# A nanobody against a bacterial TfoX-domain protein, replacement by replacement

We start with a 113-residue nanobody that sits with its three CDR loops against the strands and loops of a bacterial TfoX N-terminal domain-containing protein. All the structures and binding effects we discuss are computed, and none has been measured.

Target sequence: MKRRKGCTEQKMFGGVCFMINGNMCVGPWKGSLIVRLAKEDHEKTQSLPHAKPMDITGRVMKGWARIEPAGISDDDDLKTWIDRAAKHARSLPAK

Starting nanobody: QVQLQESGGGLVQPGGSLRLSCAASGTISIFGIVGWYRQAPGKERELVASIIFGSHTMYAESVEGRFTISRDNVKNTLYLQMNSLKPEDTAMYYCRDYYTESWGQGTQVTVSS

Backbone model:
């Protein structure tokens, strides 16, 4: 989770947001985990357990997901979500 | 307590530019999910732009290419650069912090000849 190449940490309320090359990877949100995944995987991601649309701003952000607490209570499940998001973030242009 | 304070509005001619500022104080951090909304008379408040975790930006279709949202973490301040302004952009502009669900008090932008 920590100390990956190009990875930085940004403190925010209730936790730490991880950035890769200036792009959001994962971040906490009121007990849930916000993850950024590829737009083309949006429907696949939404088929996974505990994955909800990222629509906090009132619009669905394709590819992004909000993972409910039940989906990240197991350390292996949390690591899986972080690894998926990190792979996508590394594919993005640096900021 | 007012924890979000907008400024920078005014009267401008079509085609002109303005830069809005939203100063955040207290427990509000502009790093999370923050945005700009606007409300014209007789209309519902609508999303204009948002910035998510300091890097990902989203814009309403009507302002894409003309408006730019940005932030200054040191000053804890959110900005909206508005270029190529049109009369349709006339509205009260508000900043919002999504975590606390807080609104600023607004700044008026009026675009007219």

Residues are numbered sequentially along each chain, without an antibody numbering scheme. In CDR2, F53 lies among the target's M12, C17, M24, W29, I34 and W64. Its neighbors I52 and H56 cover the target's M61 and W64, while M58 and the backbone of Y59 meet the target's R59. From CDR1, F31 reaches toward the target's M12. The target's W29 is shared with I33 of CDR1 and with Y98 and Y99 of CDR3.

Every replacement is in the nanobody, and each mutant is compared with the best so far, which we call the working design.

## F31Y and H56Y

With F31Y in CDR1 and H56Y in CDR2, the prediction is essentially unchanged. Position 31 keeps the target's M12 but lets go of Q10 and C17. Tyrosine 56 retains the target's M61 and W64 and also reaches R36. The effects may cancel, or both may be small. We keep the starting design.

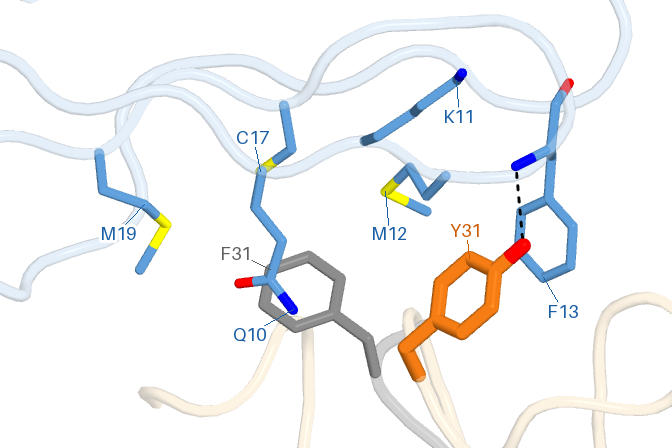
F31Y near the target's Q10, M12 and C17, with the old side chain gray, the new one orange and target residues blue. The close-ups each come from a single predicted structure, whose polar contacts are dashed; the discussion ignores those that don't recur across predictions.

## I30R and Y98N

I30R in CDR1 and Y98N in CDR3 bring a predicted gain. Neither residue at 30 touches the target consistently. Asparagine 98 keeps the target's W29 and I56 but releases T57, whose backbone now hydrogen-bonds to the nanobody's framework residue Y37. The smaller side chain may let the framework settle closer, though we cannot separate the replacements. Both enter the working design.

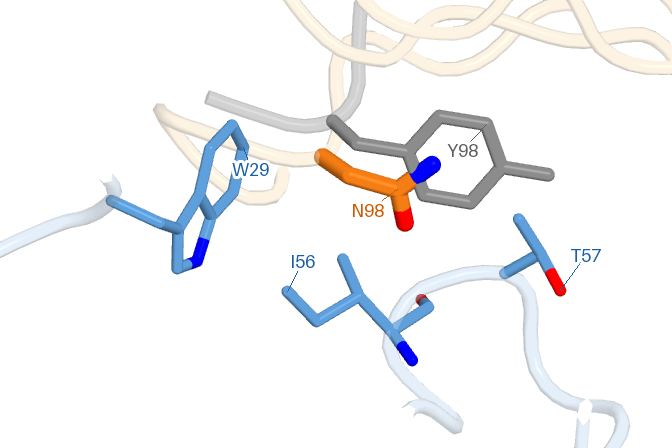
Y98N beside the target's W29, I56 and T57.

## H56Y and M58D

The mutant carrying H56Y and M58D, both in CDR2, comes out ahead in the prediction. Histidine 56, by now touching only the target's W64, becomes a tyrosine spanning R36, M61 and W64. Aspartate 58 gives up methionine's contacts with the target's T57 and M61 but forms a salt bridge with R59. Broader ring contact and paired charges could both help. We carry both forward.

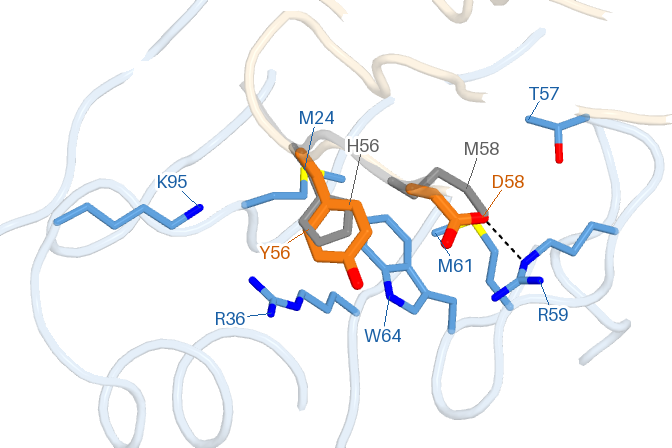
H56Y and M58D with the target's R36, R59, M61 and W64.

## D58L and N98Y

Combining D58L in CDR2 with N98Y in CDR3 gives a predicted loss. Leucine lies along the target's T57, R59 and M61, and the restored tyrosine regains T57. But leucine cannot form the salt bridge to R59, and the wider contact apparently does not compensate. We keep D58 and N98.

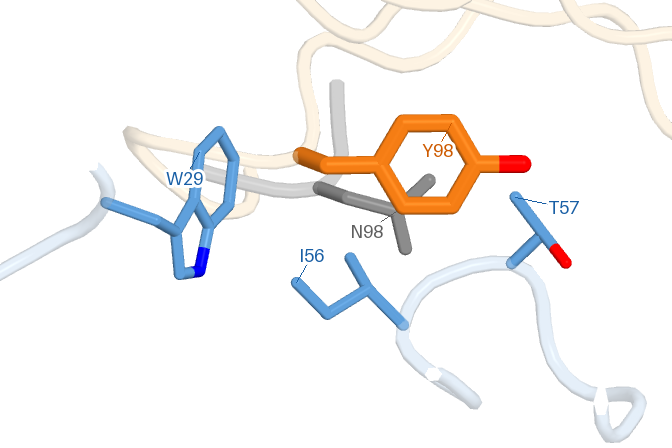
N98Y beside the target's W29, I56 and T57.

## S29T and I52K

With S29T in CDR1 and I52K in CDR2, the modelled interaction gets much weaker, and no reliable placement emerges. S29 only grazes the target's F13, whereas I52 nestles against the target's M54, M61 and W64. Burying a charge among those nonpolar groups is a plausible cause, but without a trustworthy structure it remains a guess. Neither is kept.

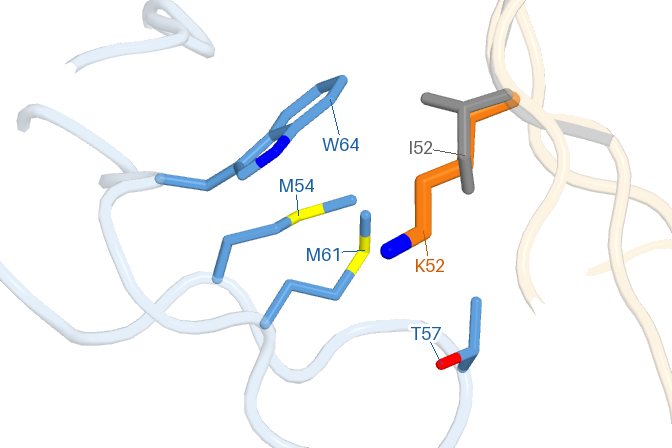
I52K laid onto the earlier design's pose, near the target's M54, M61 and W64.

## D58S

D58S alone comes out behind in the prediction. Serine still hydrogen-bonds to the target's R59, but the salt bridge is gone. Because nothing else is replaced, we can more safely infer that this arginine prefers a negative partner to a merely polar one. Aspartate stays.

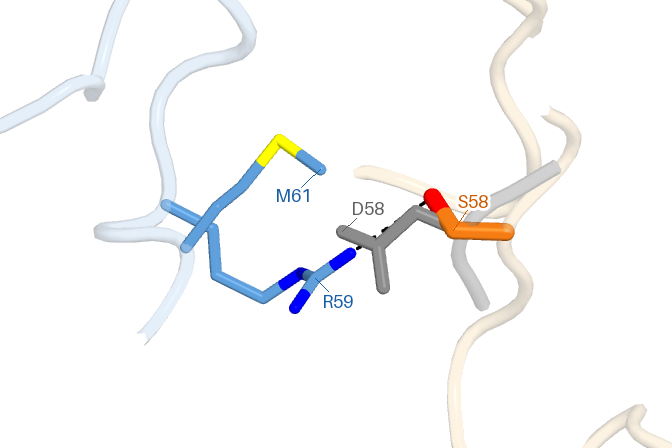
D58S next to the target's R59 and M61.

## I33F and Y99E

Next come I33F in CDR1 and Y99E in CDR3, for a predicted loss. Phenylalanine meets the same target residues as isoleucine, W29 and I56. Glutamate keeps W29 and the backbone hydrogen bond to the target's K30, but loses tyrosine's packing against F13 and K30 and makes no salt bridge. The missing ring may be the cost, though either replacement could contribute. We drop both.

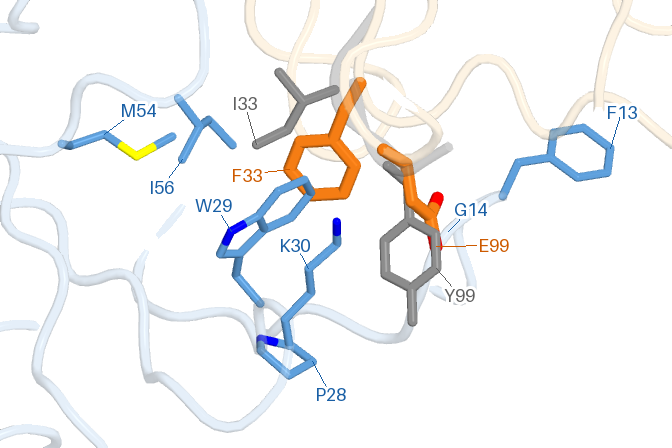
I33F and Y99E around the target's F13, W29, K30 and I56.

## I52V and Y56D

Under I52V and Y56D, both in CDR2, the modelled interaction gets weaker. The shorter valine no longer reaches the target's M54. Aspartate forms salt bridges with the target's R36 and K95 but leaves M61. Both replacements remove nonpolar surface, which the new charge pairs seem unable to offset. The working design stands.

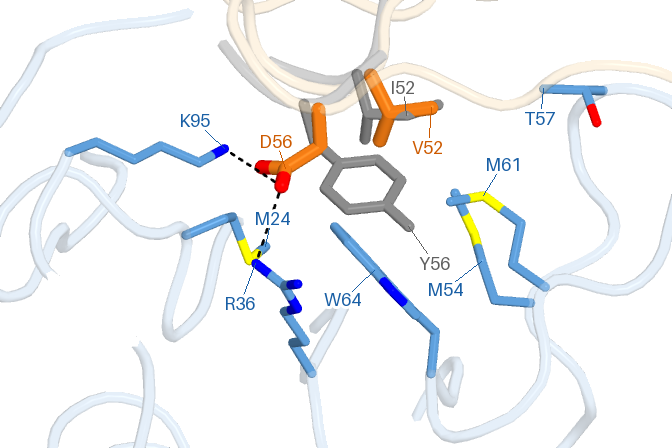
I52V and Y56D with the target's R36, M54, M61, W64 and K95.

## Y99I

By itself, Y99I in CDR3 produces a predicted loss. Isoleucine still touches the target's W29, but contact with F13 and K30 disappears, backbone hydrogen bond included. A new salt bridge from the nanobody's E101 to the target's K30 does not rescue it. Being hydrophobic is apparently not enough here, and tyrosine's long, flat shape seems to matter. Y99 remains.

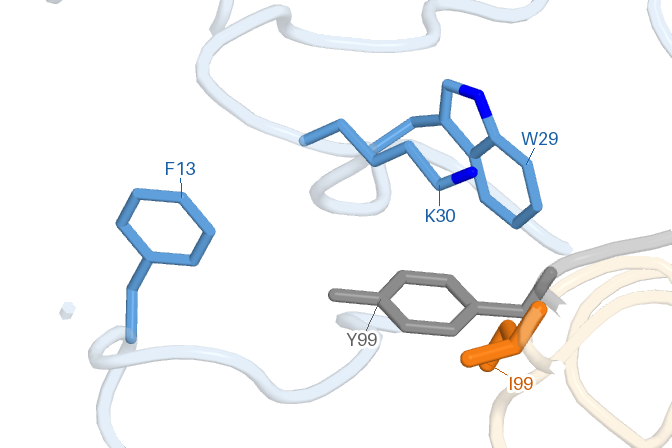
Y99I beside the target's F13, W29 and K30.

## S55N

S55N in CDR2 leaves the prediction about level. Asparagine keeps serine's contact with the target's M19 and adds hydrogen bonds to the backbone of the target's G22 and M24. Such bonds often just replace bonds to water, which may be why they bring no clear benefit. We stay with serine.

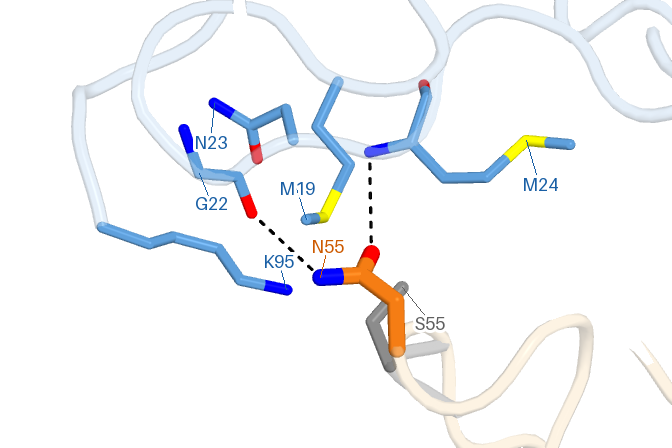
S55N near the target's M19, G22 and M24.

## G32L and I33L

The CDR1 pair G32L and I33L comes out behind in the prediction. Glycine 32 brushes the target's M12 and F13, while leucine there finds no lasting partner. Leucine 33 keeps the target's W29 and I56 and picks up M54, which the nanobody's I52 loses. The contacts explain little, although the loop may need glycine's backbone freedom. Neither goes forward.

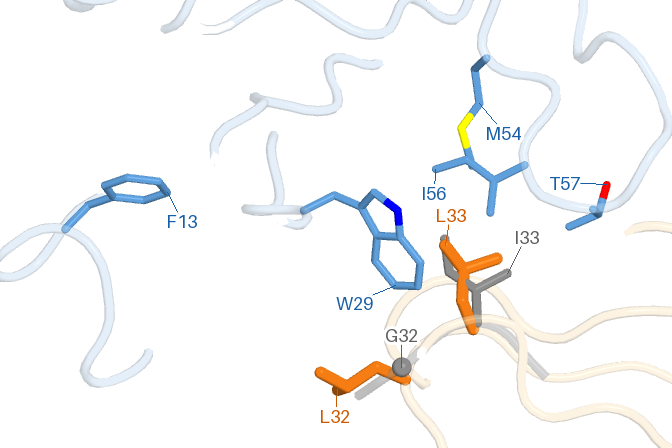
I33L and G32L near the target's F13, W29, M54 and I56.

## I33M and S55Q

I33M in CDR1 with S55Q in CDR2 makes the modelled interaction weaker. Methionine adds the target's M54 to W29 and I56, and glutamine touches the target's M19 as serine does. Nothing in these contacts accounts for the loss, though longer, flexible side chains generally cost more to hold still. Both are set aside.

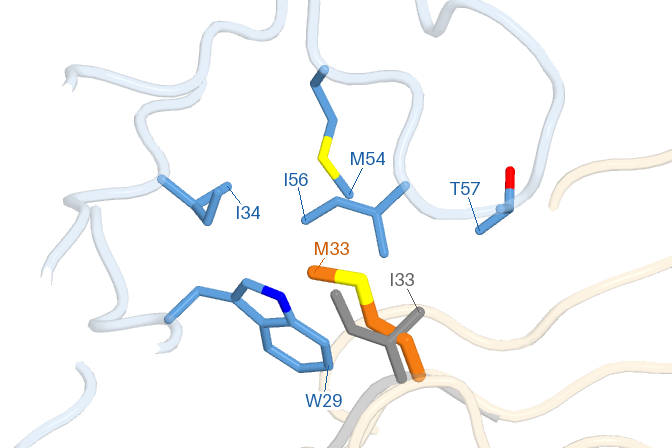
I33M among the target's W29, M54 and I56.

## Y56D

Y56D, now on its own, yields a predicted loss. Aspartate pairs with the target's R36 and K95, hydrogen-bonds to the backbone of M24 and still touches W64. However, it leaves M61, and the nanobody's I52 and S55 lose the target's M54 and M19, respectively. We infer that a ring across this patch is worth more than charge pairs with flexible partners. Tyrosine stays.

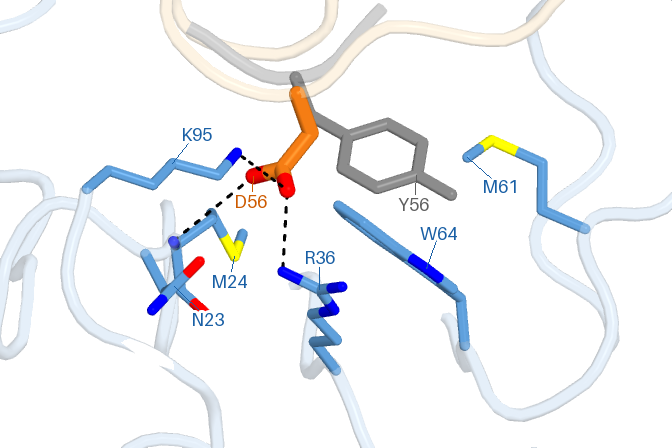
Y56D with the target's M24, R36, M61, W64 and K95.

## G32R and F53V

G32R in CDR1 and F53V in CDR2 together cause a large predicted loss. Arginine merely skims the target's W29. Phenylalanine 53 occupies a hollow lined by the target's M12, C17, M24, G27, W29 and I34, and valine reaches only C17 and M24. An underfilled hollow is a likely cause, although replacing the glycine may also hurt. We keep neither.

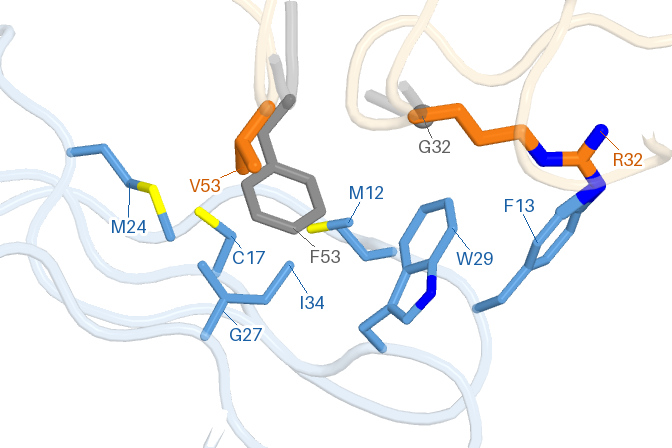
F53V and G32R by the target's M12, C17, M24, G27, W29 and I34.

## F53G and Y56N

With F53G and Y56N in CDR2, the mutant comes out far behind in the prediction. Glycine has no side chain for the hollow, and the nanobody's F31 takes over contact with the target's M24 and G27. Asparagine hydrogen-bonds to the target's R36 and keeps W64 but loses M61. Removing both rings probably strips the interface of its core, so we retain them.

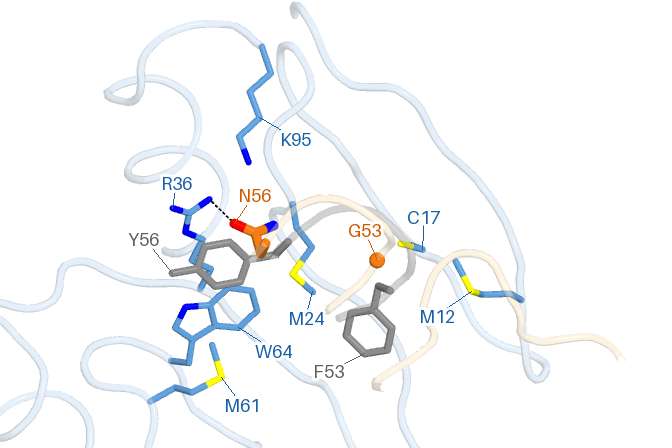
F53G and Y56N with the target's C17, M24, R36, M61 and W64.

## Y56N and N98P

Pair Y56N in CDR2 with N98P in CDR3, and the modelled interaction gets much weaker. The complex is too uncertain to show new contacts. Tyrosine's hold on the target's R36, M61 and W64 is at stake, and proline could distort the loop where N98 meets the target's W29 and I56. We cannot apportion the effect, and we discard both.

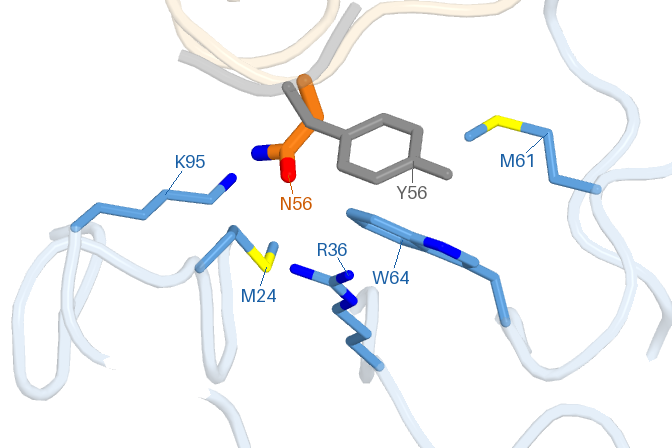
Y56N near the target's R36, M61 and W64.

## I33Q and S50V

For I33Q in CDR1 and S50V in CDR2, the predicted loss is large. Glutamine still lies against the target's W29 and I56, and valine turns a glancing contact with the target's T57 into a fuller one. Meanwhile, the nanobody's L47 loses T57 and its N98 loses W29. A polar amide may suit the nonpolar patch poorly, or valine may crowd its neighbors. Neither is adopted.

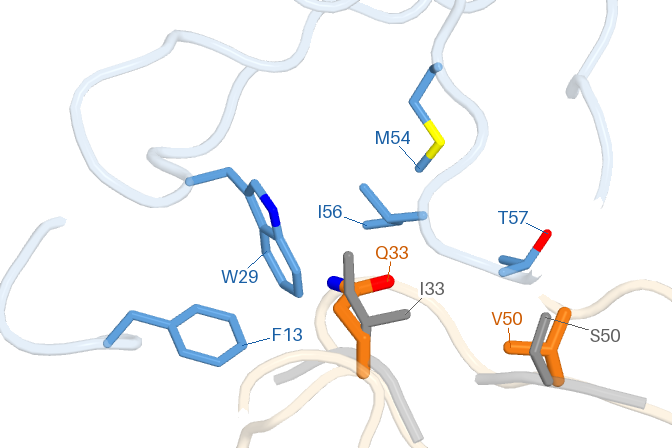
I33Q and S50V with the target's W29, I56 and T57.

## V34L

V34L in CDR1 delivers a predicted gain. Neither valine nor leucine makes lasting contact with the target, so the effect is presumably indirect. The nanobody's F31 gains the target's F18 and its S50 settles against T57, while its F53 loses the target's M12. Leucine may adjust the packing beneath the loops. It joins the working design.

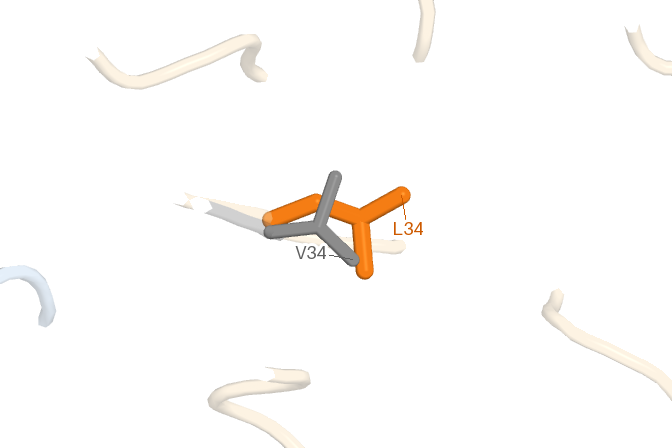
V34L, with no target residue close enough to be drawn.

## F31D and Y56G

F31D in CDR1 with Y56G in CDR2 comes out far behind in the prediction. Aspartate trades the ring's contact with the target's F18 and P28 for a hydrogen bond to the backbone of G14. Glycine abandons the target's R36 and M61 and scarcely reaches W64. Again, lost aromatic surface is the likely cost, though each position's share is unknown. We keep neither.

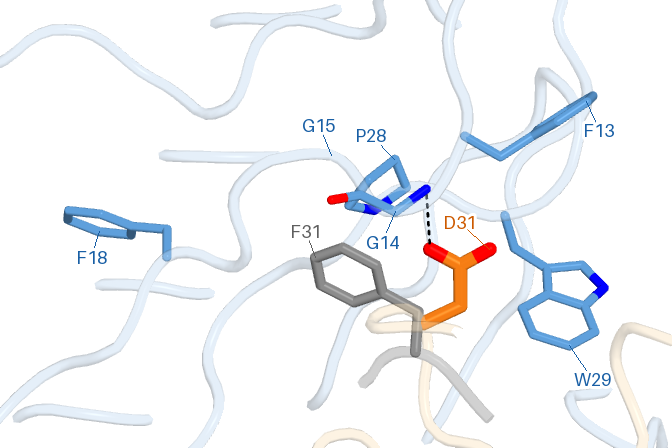
F31D near the target's G14, F18 and P28.

## The design with I30R, V34L, H56Y, M58D and Y98N

The best design overall carries these five replacements. It comes out far ahead of the start in the prediction, with a confidently modelled interface. Here the nanobody's R30 forms a salt bridge with the target's E9, a contact not seen when the arginine first arrives.

Final nanobody: QVQLQESGGGLVQPGGSLRLSCAASGTISRFGILGWYRQAPGKERELVASIIFGSYTDYAESVEGRFTISRDNVKNTLYLQMNSLKPEDTAMYYCRDNYTESWGQGTQVTVSS

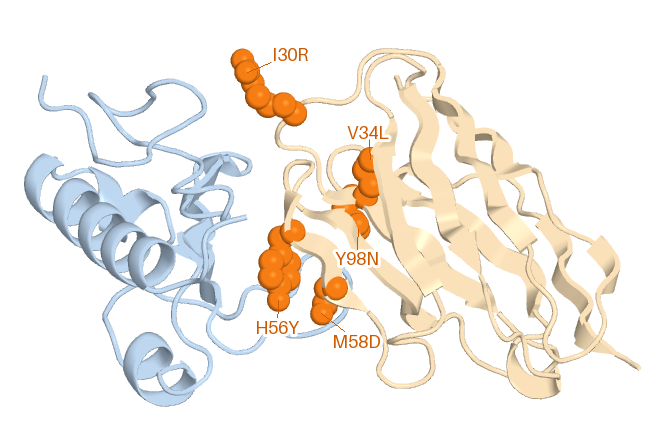
The whole final complex, with the target pale blue, the nanobody pale orange and side chains that differ from the start as orange spheres.

## What this target wants from a binder

The predictions favor an aromatic and hydrophobic core. In CDR2, that means phenylalanine at 53 against the target's M24, G27 and I34, isoleucine at 52 on M61 and W64, and tyrosine at 56 stretching from there to R36. Around the target's W29, they favor tyrosine at 99, which also holds K30, and isoleucine at 33. Phenylalanine at 31 adds contact with the target's F18 and P28. Among these, single replacements directly support only 56 and 99; the rest rely on paired changes.

At the edges, the predictions favor aspartate at 58 facing the target's R59, beside the backbone hydrogen bond from the nanobody's Y59. Arginine at 30 and asparagine at 98 are supported as a pair, and leucine at 34 seems to help from behind the interface.

The predictions argue against shrinking the core rings or trading them for polar groups, even when new salt bridges appear, and against removing the charge at 58. More tentatively, they discourage lysine at 52, glutamine at 33, proline at 98 and bulky residues in place of glycine 32.